Researcher: How does an antibody grip a surface where acids and bases lie close together among aromatic and aliphatic side chains? That is the problem at this site on a DUF4440 domain-containing protein from Silvanigrella.

The target sequence, which may be one domain of the protein, is: MTENLKLIEHIKGLEERLLQPFVRCSKKELETLLAEEFIEYASSGHIFNKLEIINALLEEVEVHYKLEKFNINKMSEEIILANYVAVKNDKFYSLRTSIWKYINDKWQIIFHQGTNCSR

The starting antibody Fv is: VH: EVQLVQSGAEVKKPGSSVKVSCKASGYTFTLYFMNWVRQAPGQGLEWMGEIYADDGETFYAQKFQGRVTITADKSTSTAYMELSSLRSEDTAVYYCARRLEGDYSKYYFDYWGQGTTVTVSS VL: DIQMTQSPSSLSASVGDRVTITCRISENIRRALAWYQQKPGKAPKLLIYAASILQDGVPSRFSGSGSGTDFTLTISSLQPEDFATYYCQHRYNGPFTFGQGTKLEIK

In silico complex, binder last:
Amino acid sequence: MTENLKLIEHIKGLEERLLQPFVRCSKKELETLLAEEFIEYASSGHIFNKLEIINALLEEVEVHYKLEKFNINKMSEEIILANYVAVKNDKFYSLRTSIWKYINDKWQIIFHQGTNCSR
Amino acid sequence: EVQLVQSGAEVKKPGSSVKVSCKASGYTFTLYFMNWVRQAPGQGLEWMGEIYADDGETFYAQKFQGRVTITADKSTSTAYMELSSLRSEDTAVYYCARRLEGDYSKYYFDYWGQGTTVTVSS
Amino acid sequence: DIQMTQSPSSLSASVGDRVTITCRISENIRRALAWYQQKPGKAPKLLIYAASILQDGVPSRFSGSGSGTDFTLTISSLQPEDFATYYCQHRYNGPFTFGQGTKLEIK
């Protein structure tokens, strides 16, 4: 597996963790993955900081996601841009953009944006 | 600006059906649910069902299952609610209301139609 | 079997008063509660969602609080246009349910 393919699989794995119901309902898991400066432009049109996103995810129920068309752009050794399509509950499509930063020997997400779309 | 414009008032006899329209403008119709809520005279609000405009998938309140049919026409950005086997207790104002499909907090209705009065009498 | 109860059913108040309206739910709905205002002959209007977030264009004298099972709508200084019926509403893993309403009348 090339170094680029290993990096793609690693970042994809982190995105998939953030989409797991267990992780989304766990403040401890979210603290591990979300950077302190995390900002989200949600597909609902709201802007959330880290604390607000943790609280919003704890209110979220009956959601599961699949990733499609996952791709990364290595902006630097410490910054990865990820783009993909998310499919919520096998039906609702959205375009997703994330920025991951290597901080203190681990990758944490610093930015996420969702945009609703048709299939 | 978002607008939901409903069809005019209707007077119906018991046992007949009524079909109310809701024409949407000012937003991407296929990215939202359209909901139907009714209000009998002097009573509270009662949710009837919803449709996702993109694929036509519907959910109905159990009380109305079998009597209500909700449809959507993407080409005209119009939703319809048909209620069959009308009875006098179906006399109400019928509202359409949209619900955003999206991340977090998507259980509320941000824009409503003006309402359509349906009177069921002999 | 989720039960949703608004209190009071009706309330008389004067312009300038502070009023509170409560909504109690038989199960924990976290913060998934909305408040609506309805004037006679008009459609309901969304005031608050996620228990405490004001909808665009809603005056700051309206506020919401609570989580879990107990929620409150507060109007800090009543205006003449605030006399209306108020509804809470939620969805939890299924149908949408409205409270029975609270009618706010001029004293």
């Amino acid at each position: 597996m090339t170094e680029n393919l290993k990096l793609i699989e690693h970042i994809k794995g982190l995105e998939e963790r953030l989409l797991q119901p267990f992780v989304r309902c766990s403040k401890k898991e979210l603290e591990t993955l979300l950077a302190e400066e995390f900002i989200e432009y949600a597909s609902s049109g709201h802007i959330f900081n880290k604390l607000e996103i943790i609280n919003a995810l704890l209110e979220e129920v009956e959601v599961h996601y699949k990733l499609e068309k996952f791709n990364i752009n290595k902006m630097s050794e410490e910054i990865i841009l990820a783009n993909y399509v998310a499919v919520k509950n096998d039906k609702f499509y959205s375009l997703r953009t994330s920025i991951w930063k290597y901080i203190n020997d681990k990758w944490q997400i610093i930015f996420h944006q969702g945009t609703n779309c048709s299939r | 600006e978002v607008q939901l414009v409903q069809s005019g008032a209707e007077v119906k006899k018991p046992g007949s059906s009524v079909k109310v329209s809701c024409k949407a403008s000012g937003y991407t119709f296929t990215l939202y649910f359209m909901n139907w809520v009714r209000q009998a005279p002097g009573q509270g609000l009662e949710w009837m069902g919803e449709i996702y405009a993109d694929d036509g998938e519907t959910f109905y309140a159990q009380k109305f299952q079998g009597r209500v049919t909700i449809t959507a026409d993407k080409s005209t950005s119009t939703a319809y609610m048909e209620l069959s086997s009308l009875r006098s207790e179906d006399t109400a104002v019928y509202y359409c209301a949209r619900r955003l499909e999206g991340d977090y907090s998507k259980y509320y209705f941000d824009y409503w139609g003006q309402g359509t009065t349906v009177t069921v009498s002999s | 079997d989720i039960q949703m109860t608004q209190s009071p059913s009706s309330l008389s108040a004067s312009v300038g008063d502070r009023v509170t309206i409560t909504c109690r739910i038989s199960e924990n709905i976290r913060r998934a509660l909305a408040w609506y205002q309805q004037k006679p002959g008009k459609a309901p209007k969304l005031l608050i969602y996620a228990a405490s977030i004001l909808q665009d264009g809603v005056p700051s004298r309206f506020s919401g609080s609570g989580s879990g099972t107990d929620f409150t709508l507060t109007i800090s200084s009543l205006q003449p246009e605030d006399f209306a019926t108020y509804y809470c509403q939620h969805r939890y893993n299924g149908p949408f349910t409205f409270g029975q309403g609270t009618k706010l009348e001029i004293k």

Modeller: Each side chain has to suit its immediate neighbours, since a charge that pairs with one may repel the next. Every structure here, and every gain, loss or tie, is a computed estimate rather than a measurement. Numbering runs sequentially along each chain, without an antibody scheme. Binder residues are marked heavy or light, and each swap is made on the incumbent, the best design so far.

Researcher: What does light R30D, in CDR-L1, do?

Modeller: Predicted binding is essentially unchanged, so the starting design stays. Light Arg30 hydrogen-bonds to the backbone of target Leu58 and Glu60 and lies against Leu58 and Glu59, at the end of a helix. The shorter aspartate keeps only the Glu59 contact. Those hydrogen bonds apparently add little, perhaps because water can replace them.

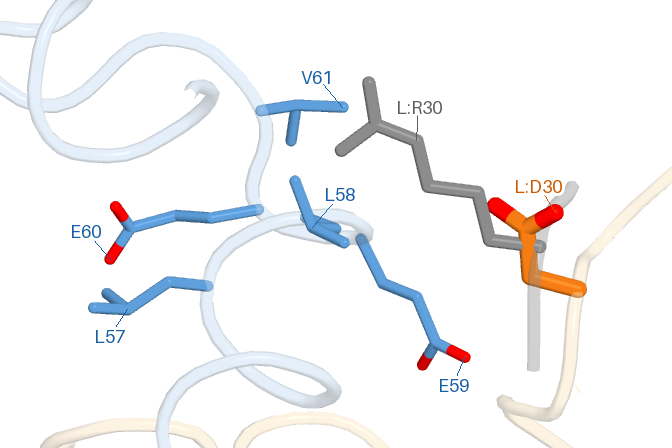
Light R30D near target Leu58, Glu59 and Glu60, with the old side chain gray, the new one orange and target residues blue. These views use one predicted model apiece and draw its polar contacts as dashes; the text counts only contacts that most of the models share.

Researcher: And heavy Y104V, in CDR-H3?

Modeller: Predicted affinity decreases sharply, and the swap is dropped. Heavy Tyr104 hydrogen-bonds to target Glu40 and nestles among Ala42, Phe48, Ile53, Ala56 and Leu57, where strands meet a helix. Valine yields no reliable pose. It is hydrophobic too, but probably too short to fill that space, and it has no hydroxyl to offer.

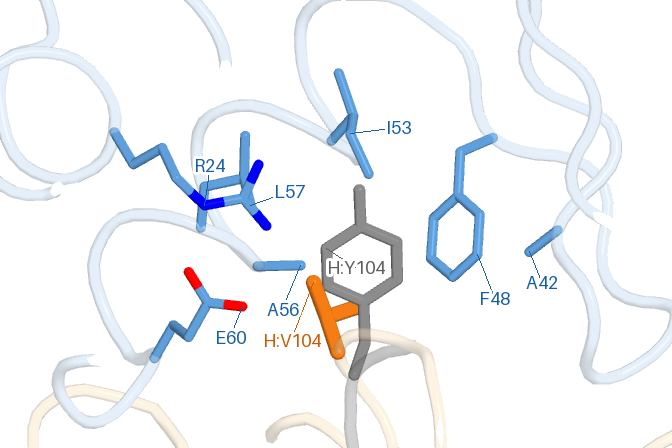
Heavy Y104V with target Ala42, Phe48, Ile53, Ala56 and Leu57.

Researcher: How does heavy Y52E fare, in CDR-H2?

Modeller: Predicted binding is greatly reduced, so tyrosine stays. The ring of heavy Tyr52 rests on target Lys91 and Phe92, and with glutamate the complex cannot be placed with confidence. An acid near a lysine sounds attractive, but heavy Asp55 and Glu57 already pair with Lys91. The swap likely trades useful packing for a surplus charge.

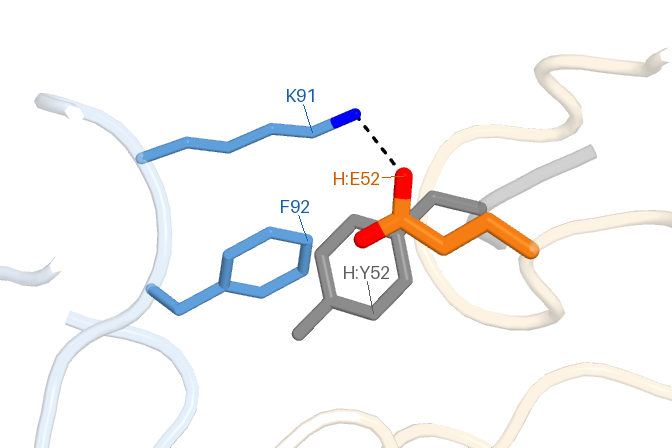
Heavy Y52E beside target Lys91 and Phe92.

Researcher: What about heavy T30L, in CDR-H1?

Modeller: Predicted affinity holds about level, and the swap is not kept. Heavy Thr30 has no lasting contact with the target, and leucine only grazes Ser118, near the end of the target chain. There seems to be little here for a larger hydrophobic group to bury against.

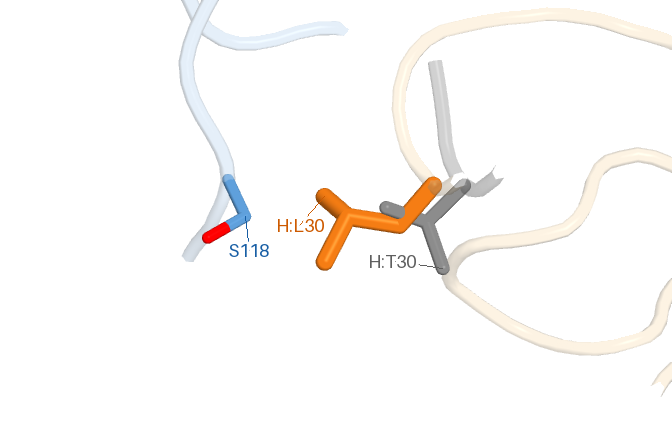
Heavy T30L near target Ser118.

Researcher: Back in CDR-H3, what comes of heavy G102Y?

Modeller: Predicted affinity increases, and this becomes the incumbent. Heavy Gly102 offers only a backbone hydrogen bond to target Lys88. Tyrosine instead hydrogen-bonds to target Glu40 and Arg96 and lies against Ala42, Ser43, Arg96 and Gly114. Its ring can cover small residues while its hydroxyl both donates and accepts, which plausibly suits a neighbouring acid and base.

Other contacts adjust too. Heavy Asp103 gives up hydrogen bonds to target Ser43 and Ser44 and gains a salt bridge with Arg24, while light Ala32 picks up a backbone hydrogen bond to target Glu59.

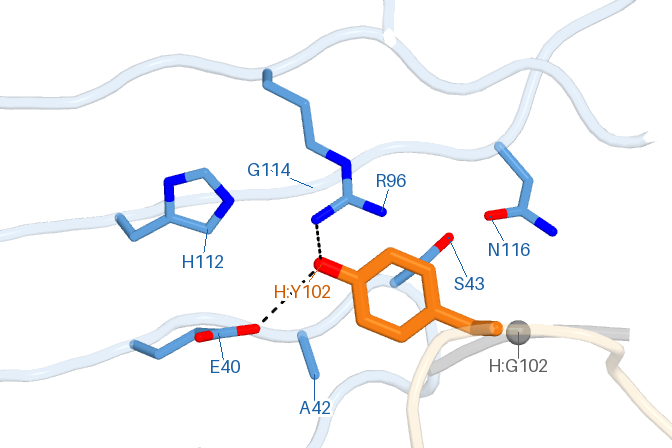
Heavy G102Y among target Glu40, Ala42, Ser43, Arg96 and Gly114.

Researcher: What happens with heavy K106E, in the same loop?

Modeller: Predicted binding is improved, so the swap joins heavy G102Y in the incumbent. Heavy Lys106 sits near target Lys88, positive against positive, and glutamate turns that encounter into a salt bridge. Both heavy Glu106 and Asp103 now lie near the acidic target Glu60, and light Tyr92 loses contact with target Val61. Relieving the repulsion and pairing the charges appear to outweigh these costs.

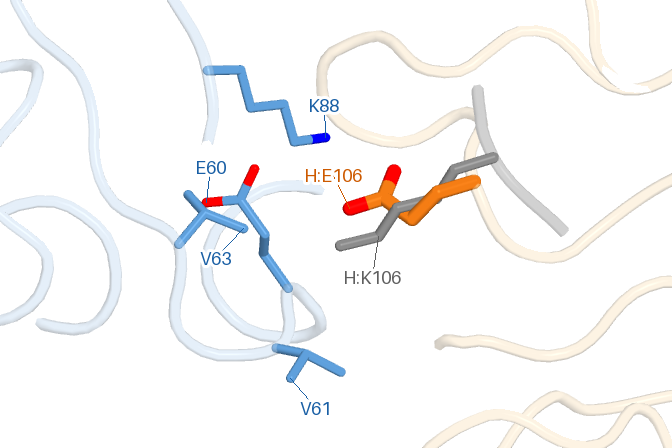
Heavy K106E with target Glu60 and Lys88.

Researcher: What does this round make of light D56Y, in CDR-L2?

Modeller: There is no appreciable change in predicted binding, and the incumbent stands. Light Asp56 just brushes target Gly45, and tyrosine finds no steady partner. Light Arg31 also loses a backbone hydrogen bond to target Glu59, without evident cost. An aromatic ring presumably needs a surface within reach to be useful.

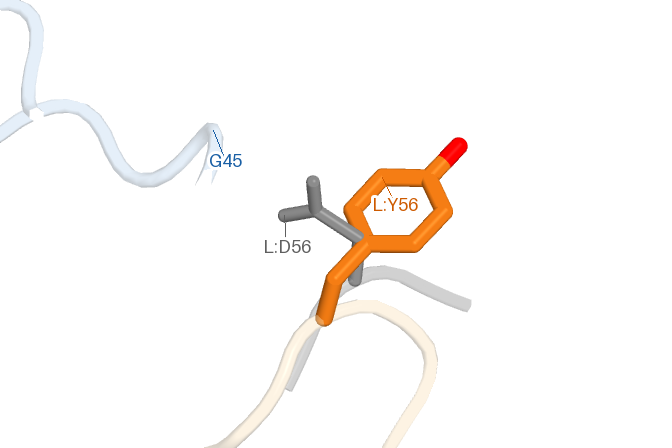
Light D56Y near target Gly45.

Researcher: How about heavy Y52R?

Modeller: Predicted affinity decreases steeply, so it is set aside. The packing of heavy Tyr52 on target Lys91 and Phe92 gives way to a complex with no dependable pose. Arginine might be repelled by Lys91, but glutamate also fares very poorly here. The simpler inference is that this position needs the ring's packing, which neither flexible, charged side chain supplies.

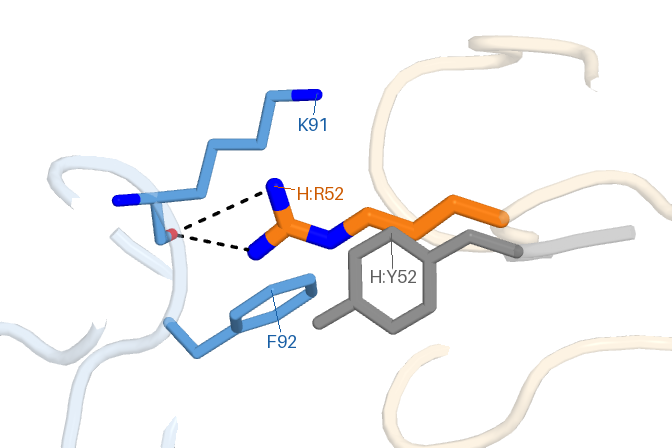
Heavy Y52R beside target Lys91 and Phe92.

Researcher: And heavy L100H, in CDR-H3?

Modeller: Predicted binding is reduced, and leucine remains. Heavy Leu100 fits against target Ser43, Ser44 and Asn116, whereas histidine reaches only Ser44. Its neighbours form some new contacts, but heavy Glu101 loses its salt bridge to target Lys88 and its backbone hydrogen bond to Asn116, and heavy Tyr102 loses its bond to target Glu40. Although the surroundings are polar, leucine's shape may seat the loop better than a flat imidazole does.

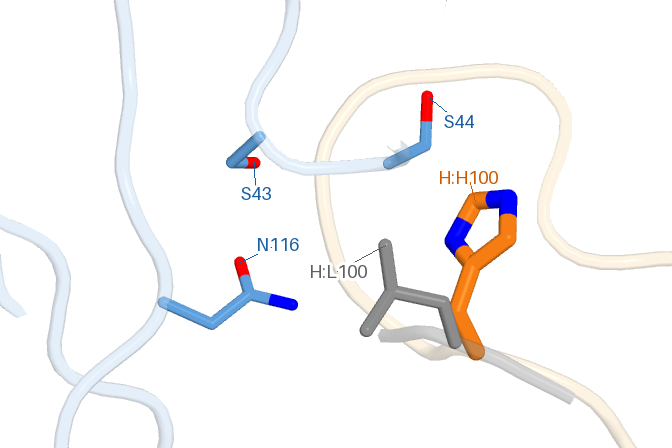
Heavy L100H with target Ser43, Ser44 and Asn116.

Researcher: What about a framework swap, light Y49N?

Modeller: That decreases predicted affinity and is not carried forward. Light Tyr49 hydrogen-bonds to target His46 and leans on His46 and Phe48, while asparagine scarcely reaches His46. Heavy Tyr102 also trades its bond to target Glu40 for contacts with Phe92 and Tyr93, and heavy Leu100 and Glu101 lose their holds on target Ser43 and Asn116, respectively. This light-chain ring may help keep CDR-H3 in position.

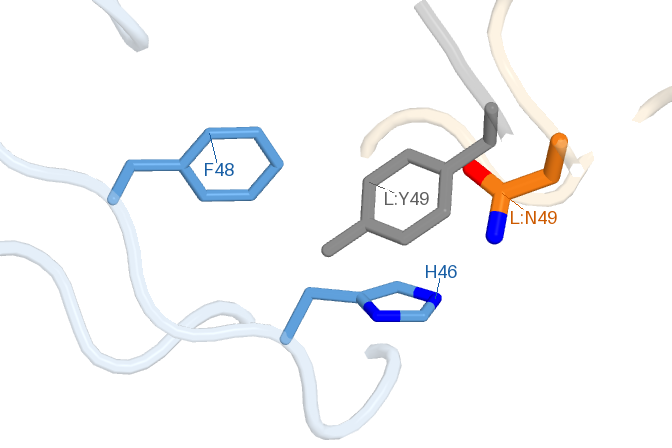
Light Y49N near target His46 and Phe48.

Researcher: Does heavy Y108F, in CDR-H3, make a difference?

Modeller: Predicted binding stays much the same, so the incumbent keeps its tyrosine. Removing the hydroxyl removes a hydrogen bond to target His46, and phenylalanine makes no stable contact. Light Ile53 now touches His46 and heavy Asp103 is no longer close to target Glu60, but light Tyr49 leaves target Phe48 and heavy Glu106 loses its salt bridge. These changes may offset each other, though the contacts alone do not explain the tie.

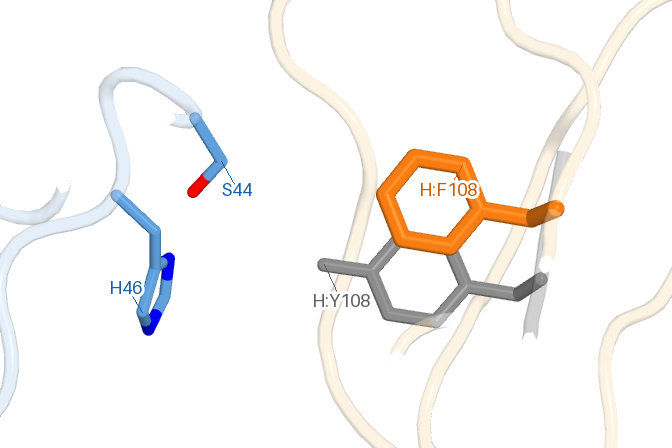
Heavy Y108F with target Ser44 and His46.

Researcher: What is the outcome for light Y49G?

Modeller: Predicted binding is reduced, and the incumbent is retained. Glycine leaves nothing to meet target His46 or Phe48. As with asparagine, heavy Leu100, Glu101 and Tyr102 lose their respective contacts with target Ser43, Asn116 and Glu40. The repeated pattern supports the idea that light Tyr49 steadies the interface beyond its own contacts.

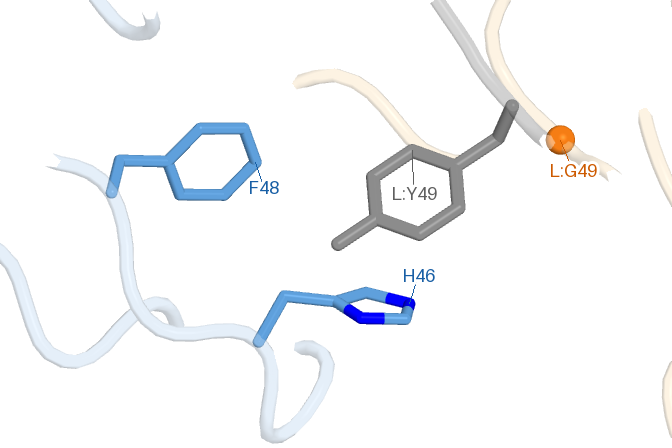
Light Y49G near target His46 and Phe48.

Researcher: And heavy S105D, in CDR-H3?

Modeller: Predicted affinity increases, making this the new incumbent alongside the two swaps already kept. Heavy Ser105 only skims target Ser44. Aspartate hydrogen-bonds to Ser44 and His46 and rests against Phe48, so its carboxylate probably benefits from reaching donors that serine misses. Heavy Asp103 and Glu106 also end up clear of target Glu60, and Asp103 gains a backbone hydrogen bond to Lys88. Heavy Tyr108 settles against target His46, and light Arg30 against Leu58.

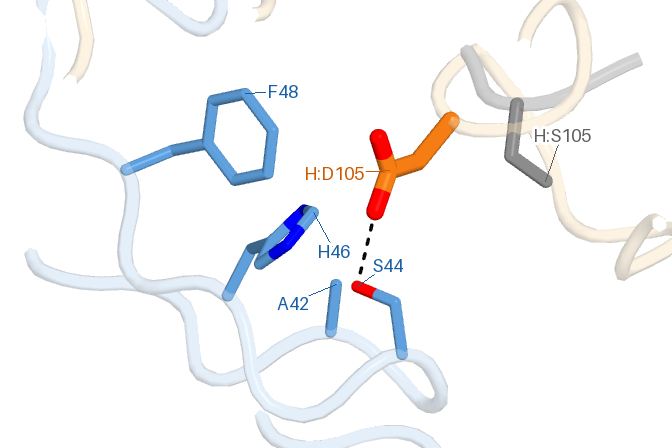
Heavy S105D among target Ser44, His46 and Phe48.

Researcher: What does heavy Y102E do?

Modeller: Predicted affinity decreases, so tyrosine is kept. Glutamate touches target Ser44 and makes a backbone hydrogen bond to Lys88, but gives up the ring's packing and the bonds to Glu40 and Arg96. The pose shifts, with heavy Leu100 and Asp105 both losing contact with target Ser44. A carboxylate could in principle pair with Arg96, but it cannot ordinarily donate a hydrogen bond to Glu40 and may be repelled by it. Like glycine, it also leaves the ring's place unfilled.

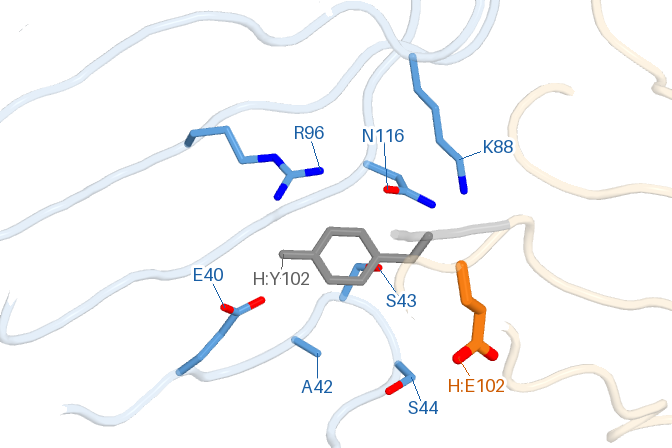
Heavy Y102E among target Glu40, Ser43, Ser44, Lys88 and Arg96.

Researcher: Which design comes out best overall?

Modeller: The one carrying heavy G102Y, S105D and K106E, all in CDR-H3. Its predicted binding is greatly improved over the start, and its interface is modelled with confidence.

Its sequence is: VH: EVQLVQSGAEVKKPGSSVKVSCKASGYTFTLYFMNWVRQAPGQGLEWMGEIYADDGETFYAQKFQGRVTITADKSTSTAYMELSSLRSEDTAVYYCARRLEYDYDEYYFDYWGQGTTVTVSS VL: DIQMTQSPSSLSASVGDRVTITCRISENIRRALAWYQQKPGKAPKLLIYAASILQDGVPSRFSGSGSGTDFTLTISSLQPEDFATYYCQHRYNGPFTFGQGTKLEIK

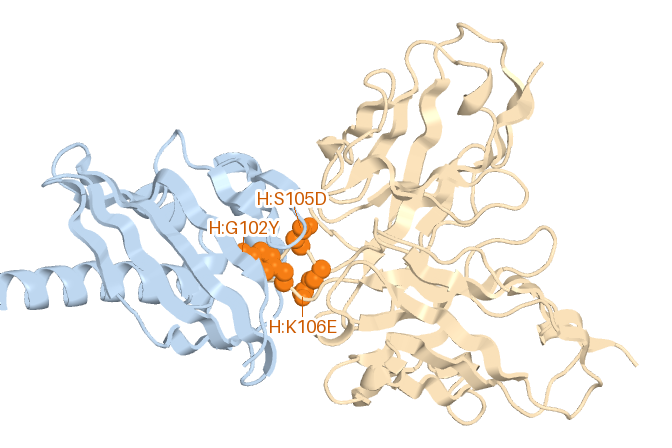
The whole final complex, with the target pale blue, the binder pale orange and side chains that differ from the start as orange spheres.

Researcher: So what does this target want from a binder?

Modeller: The predictions favor tyrosines where a ring has a surface to lie on: heavy Tyr104 against the target's hydrophobic patch around Phe48, Ile53 and Leu57, heavy Tyr102 between Glu40 and Arg96, heavy Tyr52 on Lys91 and Phe92, and light Tyr49 on His46 and Phe48. They favor leucine over histidine at heavy 100, and acids with specific partners: heavy Asp105 with target Ser44 and His46, and heavy Glu106 with target Lys88. The salt bridges of heavy Asp55, Glu57, Glu101 and Asp103 complete the modelled interface, though no swap tests them.

The changes tried at heavy 30 and 108 and light 30 and 56 make little predicted difference. What the predictions warn against is placing a positive charge beside target Lys88, or exchanging a well-seated ring for a small or charged side chain, even when an opposite charge lies nearby.